Shaping a nanobody against a Corynebacterium flavodoxin domain

The site on this flavodoxin domain-containing protein from Corynebacterium posed a problem of mixed chemistry. A helix bearing methionine, isoleucine and leucine lay near flexible loops and charges of both signs, so a binder had to cover greasy surface without stranding polar groups.

Target sequence: MSDYIVAFESAYGSTKQYAESLAQRLGVDALNFEQACAELAANPTAAIVVLSFVHGPSHPGAKFITDTDLSGHRVALCTVGMTLDDVVQKKDGAARSLGNKADDVTRFYLPGRLNYSELSTAHRTTMWTIVNMLKAKPLKNDNDKMMINTFDTDVDRVDESRLDAVEEWARGL

Starting nanobody: QVQLQESGGGLVQAGGSLRLSCAASGNIEDLEFMGWYRQAPGKEREFVAAISTDGITNYADSVKGRFTISRDNAKNTVYLQMNSLKPEDTAVYYCASLLDGYWGQGTQVTVSS

Backbone model:
């Protein structure tokens, strides 16, 4: 009996990389959200792990969880992003995005990847603008400094060992 | 989800002024970098101006000295004051959240000679 659903949404490769690696560990396919809805209907007691990349206040994985009837499923949300772990612990933005479901959803944070060499010219111009504005900011937090220091570089903070805790959660260990 | 709604576009003669507004709705308040882009017919969408929650601004060279971006953080509203308008400013103007990828539907600005 397949006990697991791995669902993700990302235009960017680090969320897909994490989702495919986790799915391989669990012996399932990594699914987009439409496919995951079909699998939820077919498998009413599966544990579901939802992964999405987050940059800013929008959280696609949290929105999927709040918009979907997940009654009877164990639910985890993996946020993939460039925010440093200590900032994530202080803010818990995923809990805010989940609202009243937050107490029912196990949350993980997975460091992601941003490849500036792969950005369009328009996206690079936008990031240049943001970095210039951050440099002018009188009080910079650690995330601001990270964005300034990594501008125009390819940054890969993917750490697949972080999936160990997610796999243990899914298996009920 | 954040929804962005522009208003204030229209037809104006060269040398005139318009003020655009962008109201943010939906999920609250981490819209640190708000801004305006524009797209003229047959051209790529281009950056116009941006503002942080702290009031730090950046402008495209083509609009410096003529356009002023501002924001009202309590209302999650961003404004673009456009003065000394030129026919070359004719475009659809889009409000955007620069890091989050939210876009408004756009408002038409037409500057007649």
């Amino acid at each position: 009996m397949s006990d697991y659903i791995v669902a993700f949404e990302s235009a960017y490769g680090s969320t897909k990389q994490y989702a495919e690696s986790l799915a391989q560990r669990l012996g399932v396919d990594a699914l987009n959200f439409e496919q995951a809805c079909a699998e939820l209907a077919a498998n009413p007691t599966a544990a579901i792990v939802v992964l999405s990349f987050v940059h800013g206040p929008s959280h696609p994985g949290a929105k999927f969880i709040t918009d979907t009837d997940l009654s009877g499923h164990r639910v985890a949300l993996c946020t993939v992003g460039m925010t440093l772990d200590d900032v994530v612990q202080k803010k818990d933005g995923a809990a805010r995005s989940l609202g009243n479901k937050a107490d029912d959803v196990t949350r993980f944070y997975l460091p992601g990847r941003l490849n500036y060499s792969e950005l369009s010219t328009a996206h690079r111009t936008t990031m240049w603008t943001i970095v210039n504005m951050l440099k002018a900011k009188p009080l910079k937090n650690d995330n601001d400094k990270m964005m300034i220091n990594t501008f125009d570089t390819d940054v890969d903070r993917v750490d697949e060992s972080r999936l160990d805790a997610v796999e243990e959660w899914a298996r009920g260990l | 989800q954040v929804q962005l709604q522009e208003s204030g576009g229209g037809l104006v003669q060269a040398g005139g002024s318009l003020r655009l507004s962008c109201a943010a709705s939906g999920n609250i308040e981490d819209l640190e970098f708000m801004g305006w882009y524009r797209q003229a017919p047959g051209k790529e969408r281009e950056f116009v101006a941006a503002i942080s929650t702290d009031g730090i601004t950046n402008y495209a060279d083509s609009v410096k000295g003529r356009f002023t971006i501002s924001r009202d953080n309590a209302k999650n509203t961003v404004y673009l004051q456009m003065n000394s308008l030129k026919p070359e400013d004719t475009a659809v103007y889009y409000c955007a959240s620069l890091l989050d990828g939210y876009w408004g539907q756009g408002t038409q600005v037409t500057v007649s000679s």

Every structure and every shift in binding described here came from computation, with nothing measured. Numbering runs sequentially along each chain, without an antibody scheme. Each round made replacements in the template, the best nanobody up to that point, and was compared with it.

Round 1. Proline went in place of Ala50, a CDR2 residue that rested against target Met133. The variant came out behind in the prediction. It had no reliable pose, but proline removes a backbone hydrogen-bond donor and may have distorted the strand.

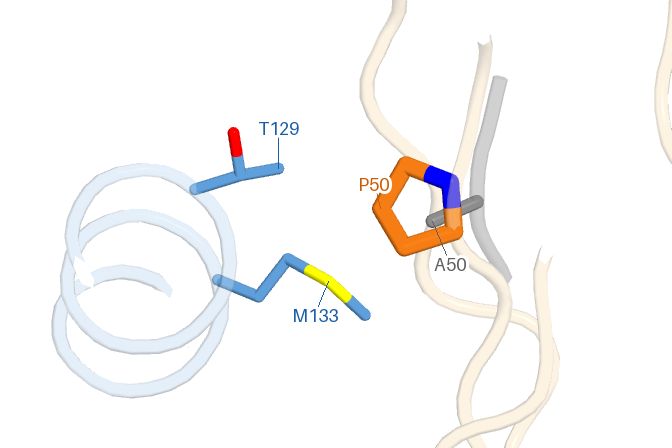
Proline in place of Ala50 near target Thr129 and Met133, with the old side chain gray, the new one orange and target residues blue. Dashes in these pictures mark polar contacts in a single prediction; the text follows the consensus of the predictions, so the two can differ.

Round 2. Glutamate was tried in place of CDR3 Leu99, which touched target His55 and Ile130. The prediction was about level, and the template stayed. The variant's placement was uncertain, though the result suggested that leucine was dispensable.

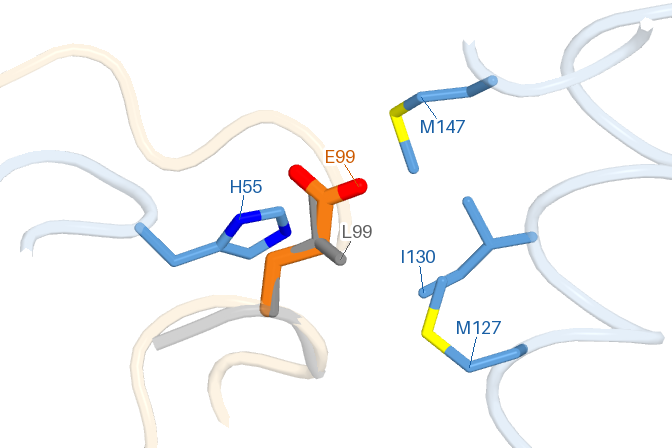
Glutamate in place of Leu99, overlaid near target His55 and Ile130.

Round 3. Arginine went in place of CDR1 Asp30, valine in place of CDR1 Phe33 and leucine in place of CDR2 Ile56. On the target, Asp30 had paired with Arg96, Phe33 had covered Ile130, Met133 and Leu134, and Ile56 had met Met133, Ala136 and Lys137. The trio fell behind in the prediction, without a trustworthy pose. Charge reversal and lost aromatic surface were both plausible causes.

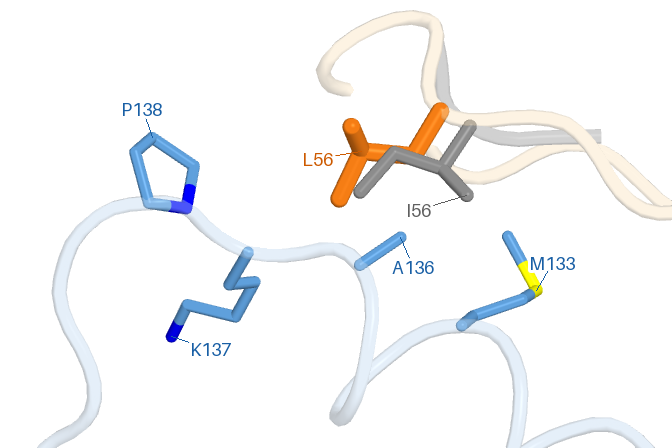
Leucine in place of Ile56 beside target Met133, Ala136 and Lys137.

Round 4. This round put glutamate in place of Phe33, proline in place of Ile51 and leucine in place of Ile56. Ile51 had only grazed target Met133, while the other two lay against its helix. In the prediction, the template stayed ahead. No dependable pose emerged; a charge on the greasy patch or a proline within the strand could have been responsible.

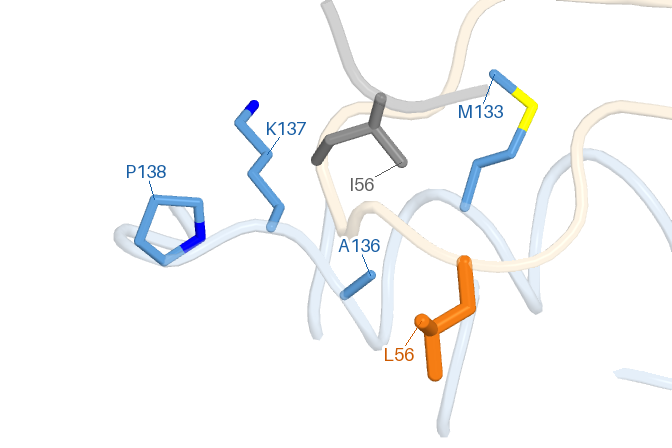
Leucine in place of Ile56, overlaid near target Met133 and Lys137.

Round 5. Arginine was placed where Leu99 had contacted target His55 and Ile130. Neither design came out ahead in the prediction. The arginine only brushed target Ile130, Asn143 and Met147, again suggesting that leucine's packing mattered little.

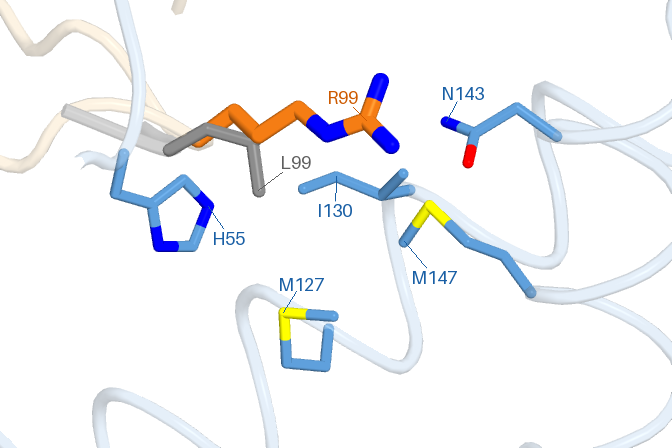
Arginine in place of Leu99 among target Ile130, Asn143 and Met147.

Round 6. Glutamate went in place of Ser52, glycine in place of Asp100 and methionine in place of Tyr102. Ser52 had skimmed target Met133, while in CDR3 Asp100 had met target Gly56 and Pro57, and Tyr102 target Ser58. The prediction hardly moved. All three new residues made only glancing contact, and binder Glu32 lost its salt bridge to target Lys137, so the lost contacts seemed to contribute little.

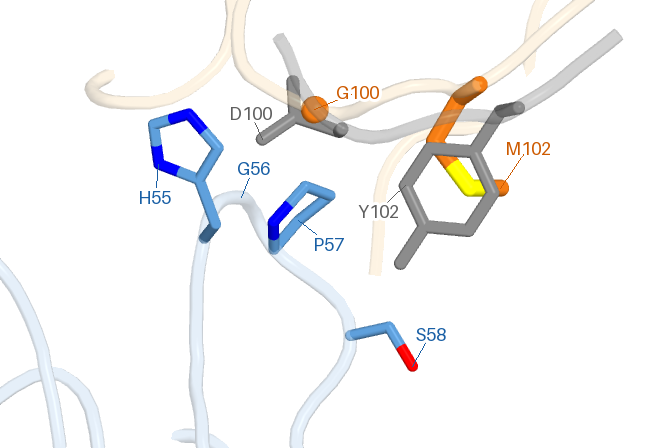
Glycine in place of Asp100 and methionine in place of Tyr102 near target Gly56, Pro57 and Ser58.

Round 7. Aspartate went in place of both Phe33 and Leu99, with leucine in place of Ile56. The old residues had together covered the target helix from Ile130 to Lys137, plus His55. This combination came out behind in the prediction and could not be placed reliably. Since position 99 had tolerated charge, suspicion fell on positions 33 and 56, which these rounds never separated.

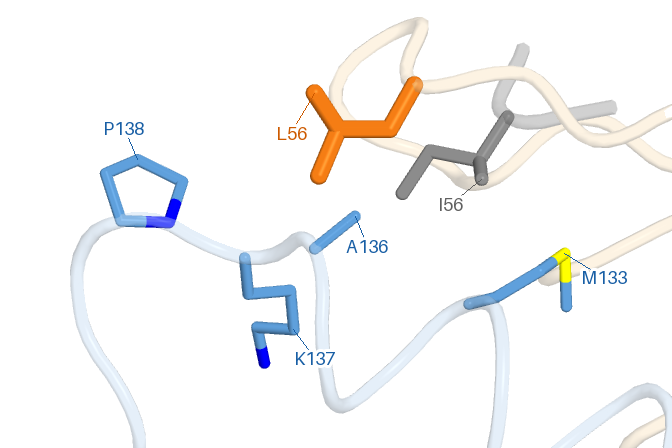
Leucine in place of Ile56 facing target Met133, Ala136 and Pro138.

Round 8. Phenylalanine was introduced in place of Ala50, beside target Met133, and of CDR3 Leu98, which lay on target Thr126 and Ile130. The prediction put the pair behind. The pose was unresolved, but either ring might have crowded the helix.

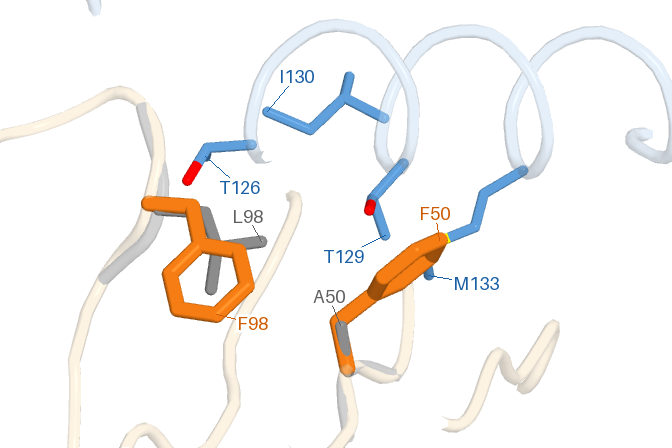
Phenylalanine in place of Ala50 and Leu98, overlaid near target Thr126, Ile130 and Met133.

Round 9. CDR2 received tyrosine in place of Ala50, threonine in place of Ser52 and serine in place of Asp54. Ala50 had pressed on target Met133, while Ser52 and Asp54 had faintly touched Met133 and Lys137, respectively. The variant trailed in the prediction, with no credible pose. Bulk at position 50 was again a possible cause.

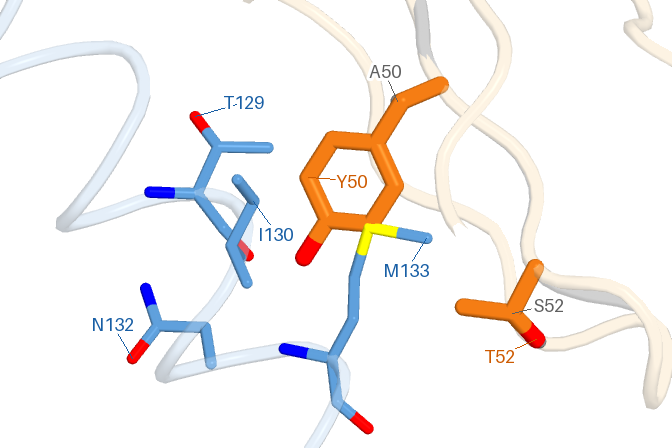
Tyrosine in place of Ala50 and threonine in place of Ser52, overlaid near target Thr129 and Met133.

Round 10. Leucine alone went in place of Ala50, next to target Met133. It came out behind in the prediction, its binding arrangement unclear. Together with the proline, phenylalanine and tyrosine results, this suggested room for little more than a methyl group.

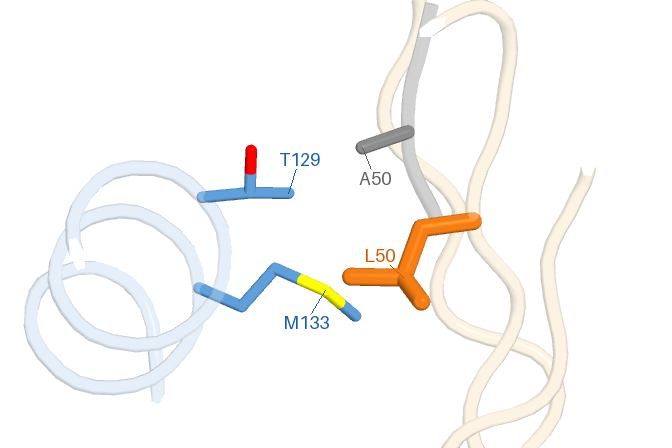
Leucine in place of Ala50 beside target Thr129 and Met133.

Round 11. Histidine went in place of CDR2 Asn58, which met target Thr129 and Met133, and arginine in place of Leu99, which met target His55 and Ile130. The prediction was a draw. Histidine added target Trp128 and arginine formed a salt bridge with target Asp144, but binder Asp100 lost its loop contacts, perhaps offsetting the gains.

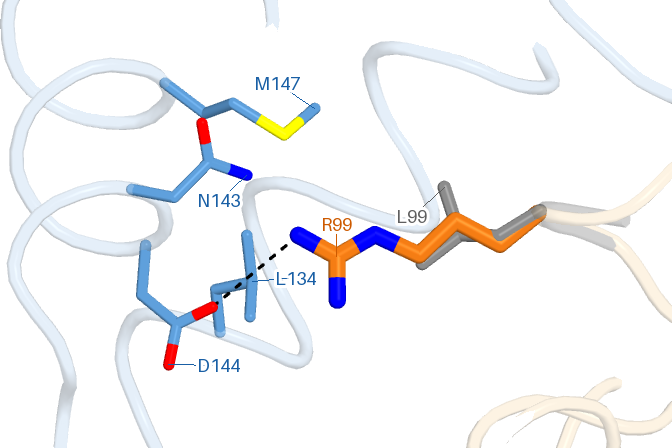
Arginine in place of Leu99, overlaid near target Asn143, Asp144 and Met147.

Round 12. Tryptophan was tried in place of Ile56, which touched target Met133, Ala136 and Lys137, along with glutamate in place of Leu99, which touched target His55 and Ile130. The pair came out ahead in the prediction and became the template. Trp56 kept isoleucine's partners, reached Pro138 and hydrogen-bonded to the Met133 backbone. Glu99 retained Ile130 and bonded through its backbone to target His123. The pose shifted, and binder Glu32 traded target Lys137 for Lys91. Because glutamate alone had been neutral, the broad indole was the likelier contributor, although it was never tested alone.

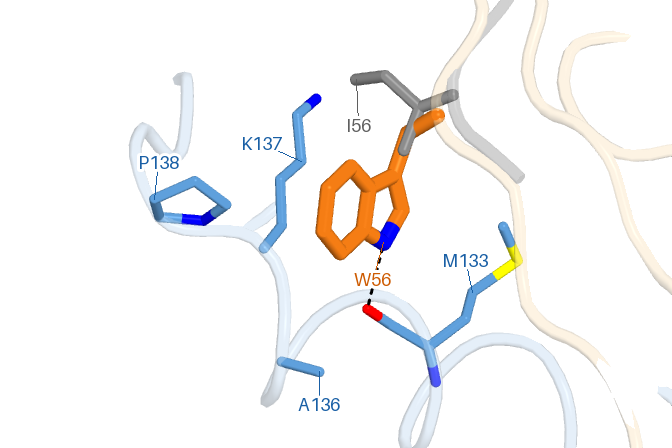
Tryptophan in place of Ile56, overlaid near target Met133, Ala136, Lys137 and Pro138.

Round 13. Arginine went in place of Asp54, alanine in place of Asn58 and proline in place of Asp100. In this template, Asp54 paired with target Lys137, Asn58 touched target Met133, and Asp100 met target His55 and bonded to the Gly56 backbone. The prediction left the variant far behind, with no settled pose. Arginine may have repelled the lysine, and proline may have bent CDR3 away.

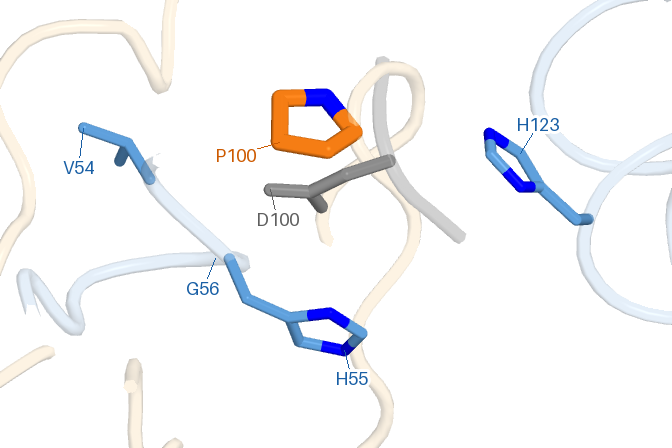
Proline in place of Asp100, overlaid near target His55 and Gly56.

Round 14. Tyrosine went in place of CDR1 Glu29, which had scarcely reached target Lys91 and Arg96. This single replacement came out far ahead in the prediction and was carried forward. Tyr29 nestled among target Val54, His59, Thr79, Gly93 and Ala94, with a backbone-to-backbone hydrogen bond to Pro57. Binder Val2 and Asn27 also engaged target Ser58 and Lys63, respectively, although Asp30 lost its bridge to target Arg96. The ring apparently filled a recess that glutamate had left empty.

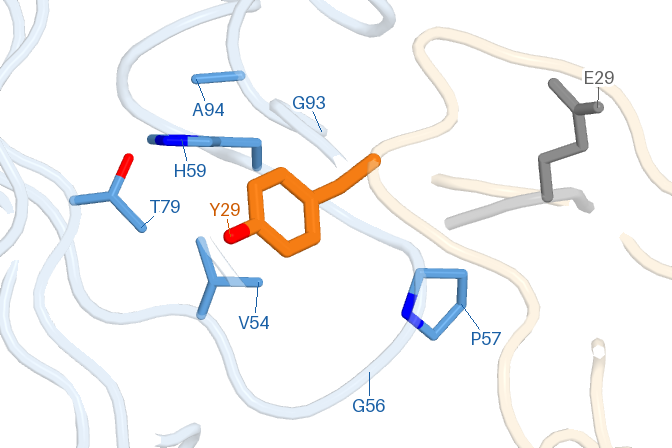
Tyrosine in place of Glu29, overlaid among target Val54, Pro57, His59, Thr79, Gly93 and Ala94.

Round 15. Glutamate went in place of Tyr29, asparagine in place of Phe33 and serine in place of Trp56. These rings had respectively occupied the recess, covered target Ile130, Met133, Leu134 and Met147, and lain along the helix end. The result was far behind in the prediction and lacked a reliable pose. Reversing round 14 probably explained part of the drop, and the other rings' shares could not be separated.

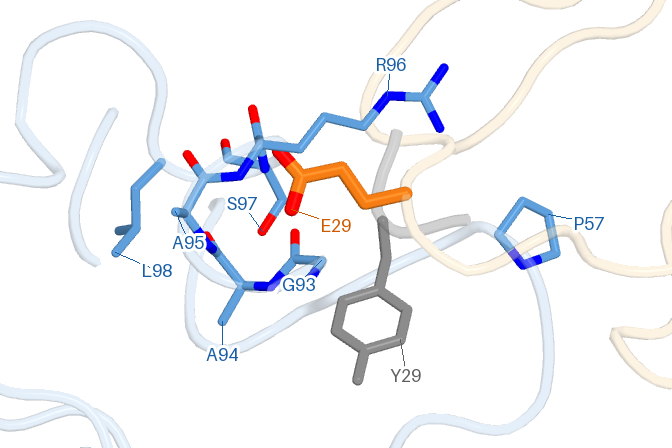
Glutamate in place of Tyr29, overlaid near target Pro57, Gly93 and Ala94.

Round 16. Asparagine went in place of Asp30, aspartate in place of Ser52 and glutamate in place of Asp100. Asp30 had paired with target Lys91, Ser52 had grazed target Met133, and Asp100 had rested on target Gly56 and Pro57. The set came out ahead in the prediction and became the template. Asn30 bonded to the target Gly56 backbone, Asp52 bridged to target Lys137 despite nearby Asp144, and the longer Glu100 reached both backbone and side chain of target Ser58. Binder Thr53 gained a bond to target Lys91, while Phe33 lost Met133. Better polar pairing probably helped, but no single replacement could be credited.

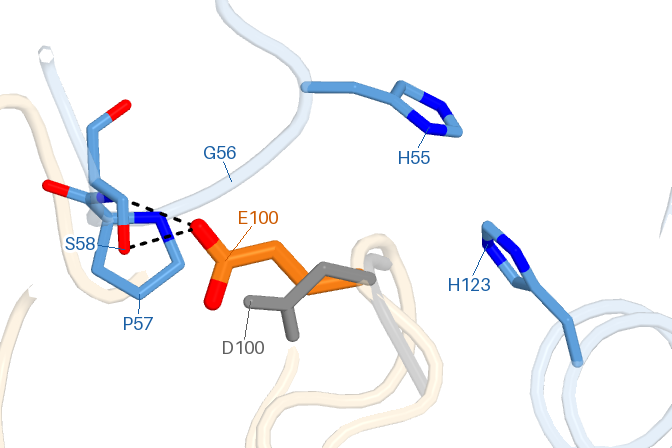
Glutamate in place of Asp100 beside target Gly56, Pro57 and Ser58.

The round 16 design was the best overall, far ahead of the start in the prediction and with a confidently modelled interface. It carried Tyr29, Asn30, Asp52, Trp56, Glu99 and Glu100.

Final nanobody: QVQLQESGGGLVQAGGSLRLSCAASGNIYNLEFMGWYRQAPGKEREFVAAIDTDGWTNYADSVKGRFTISRDNAKNTVYLQMNSLKPEDTAVYYCASLEEGYWGQGTQVTVSS

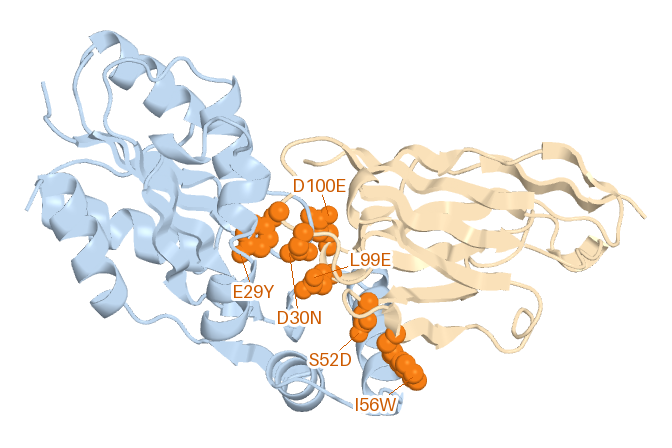
The final complex, with the target pale blue, the binder pale orange and side chains differing from the start as orange spheres.

For this target, the predictions favored aromatic anchors ringed by polar contacts. The clearest case was tyrosine at binder position 29, between the target's Val54–His59 loop and Gly93–Ala94. Combined replacements also supported tryptophan at 56, near target Met133 and Pro138, and keeping Phe33 on target Ile130 and Leu134. Around these, the preferred design had acids at 52 and 54 facing target Lys137, and hydrogen-bonding side chains at 30 and 100 facing target Gly56 and Ser58. Position 99 accepted leucine or either charge. The predictions argued against proline or bulk in place of Ala50 and, less directly, against small or polar residues at 33 and arginine at 54.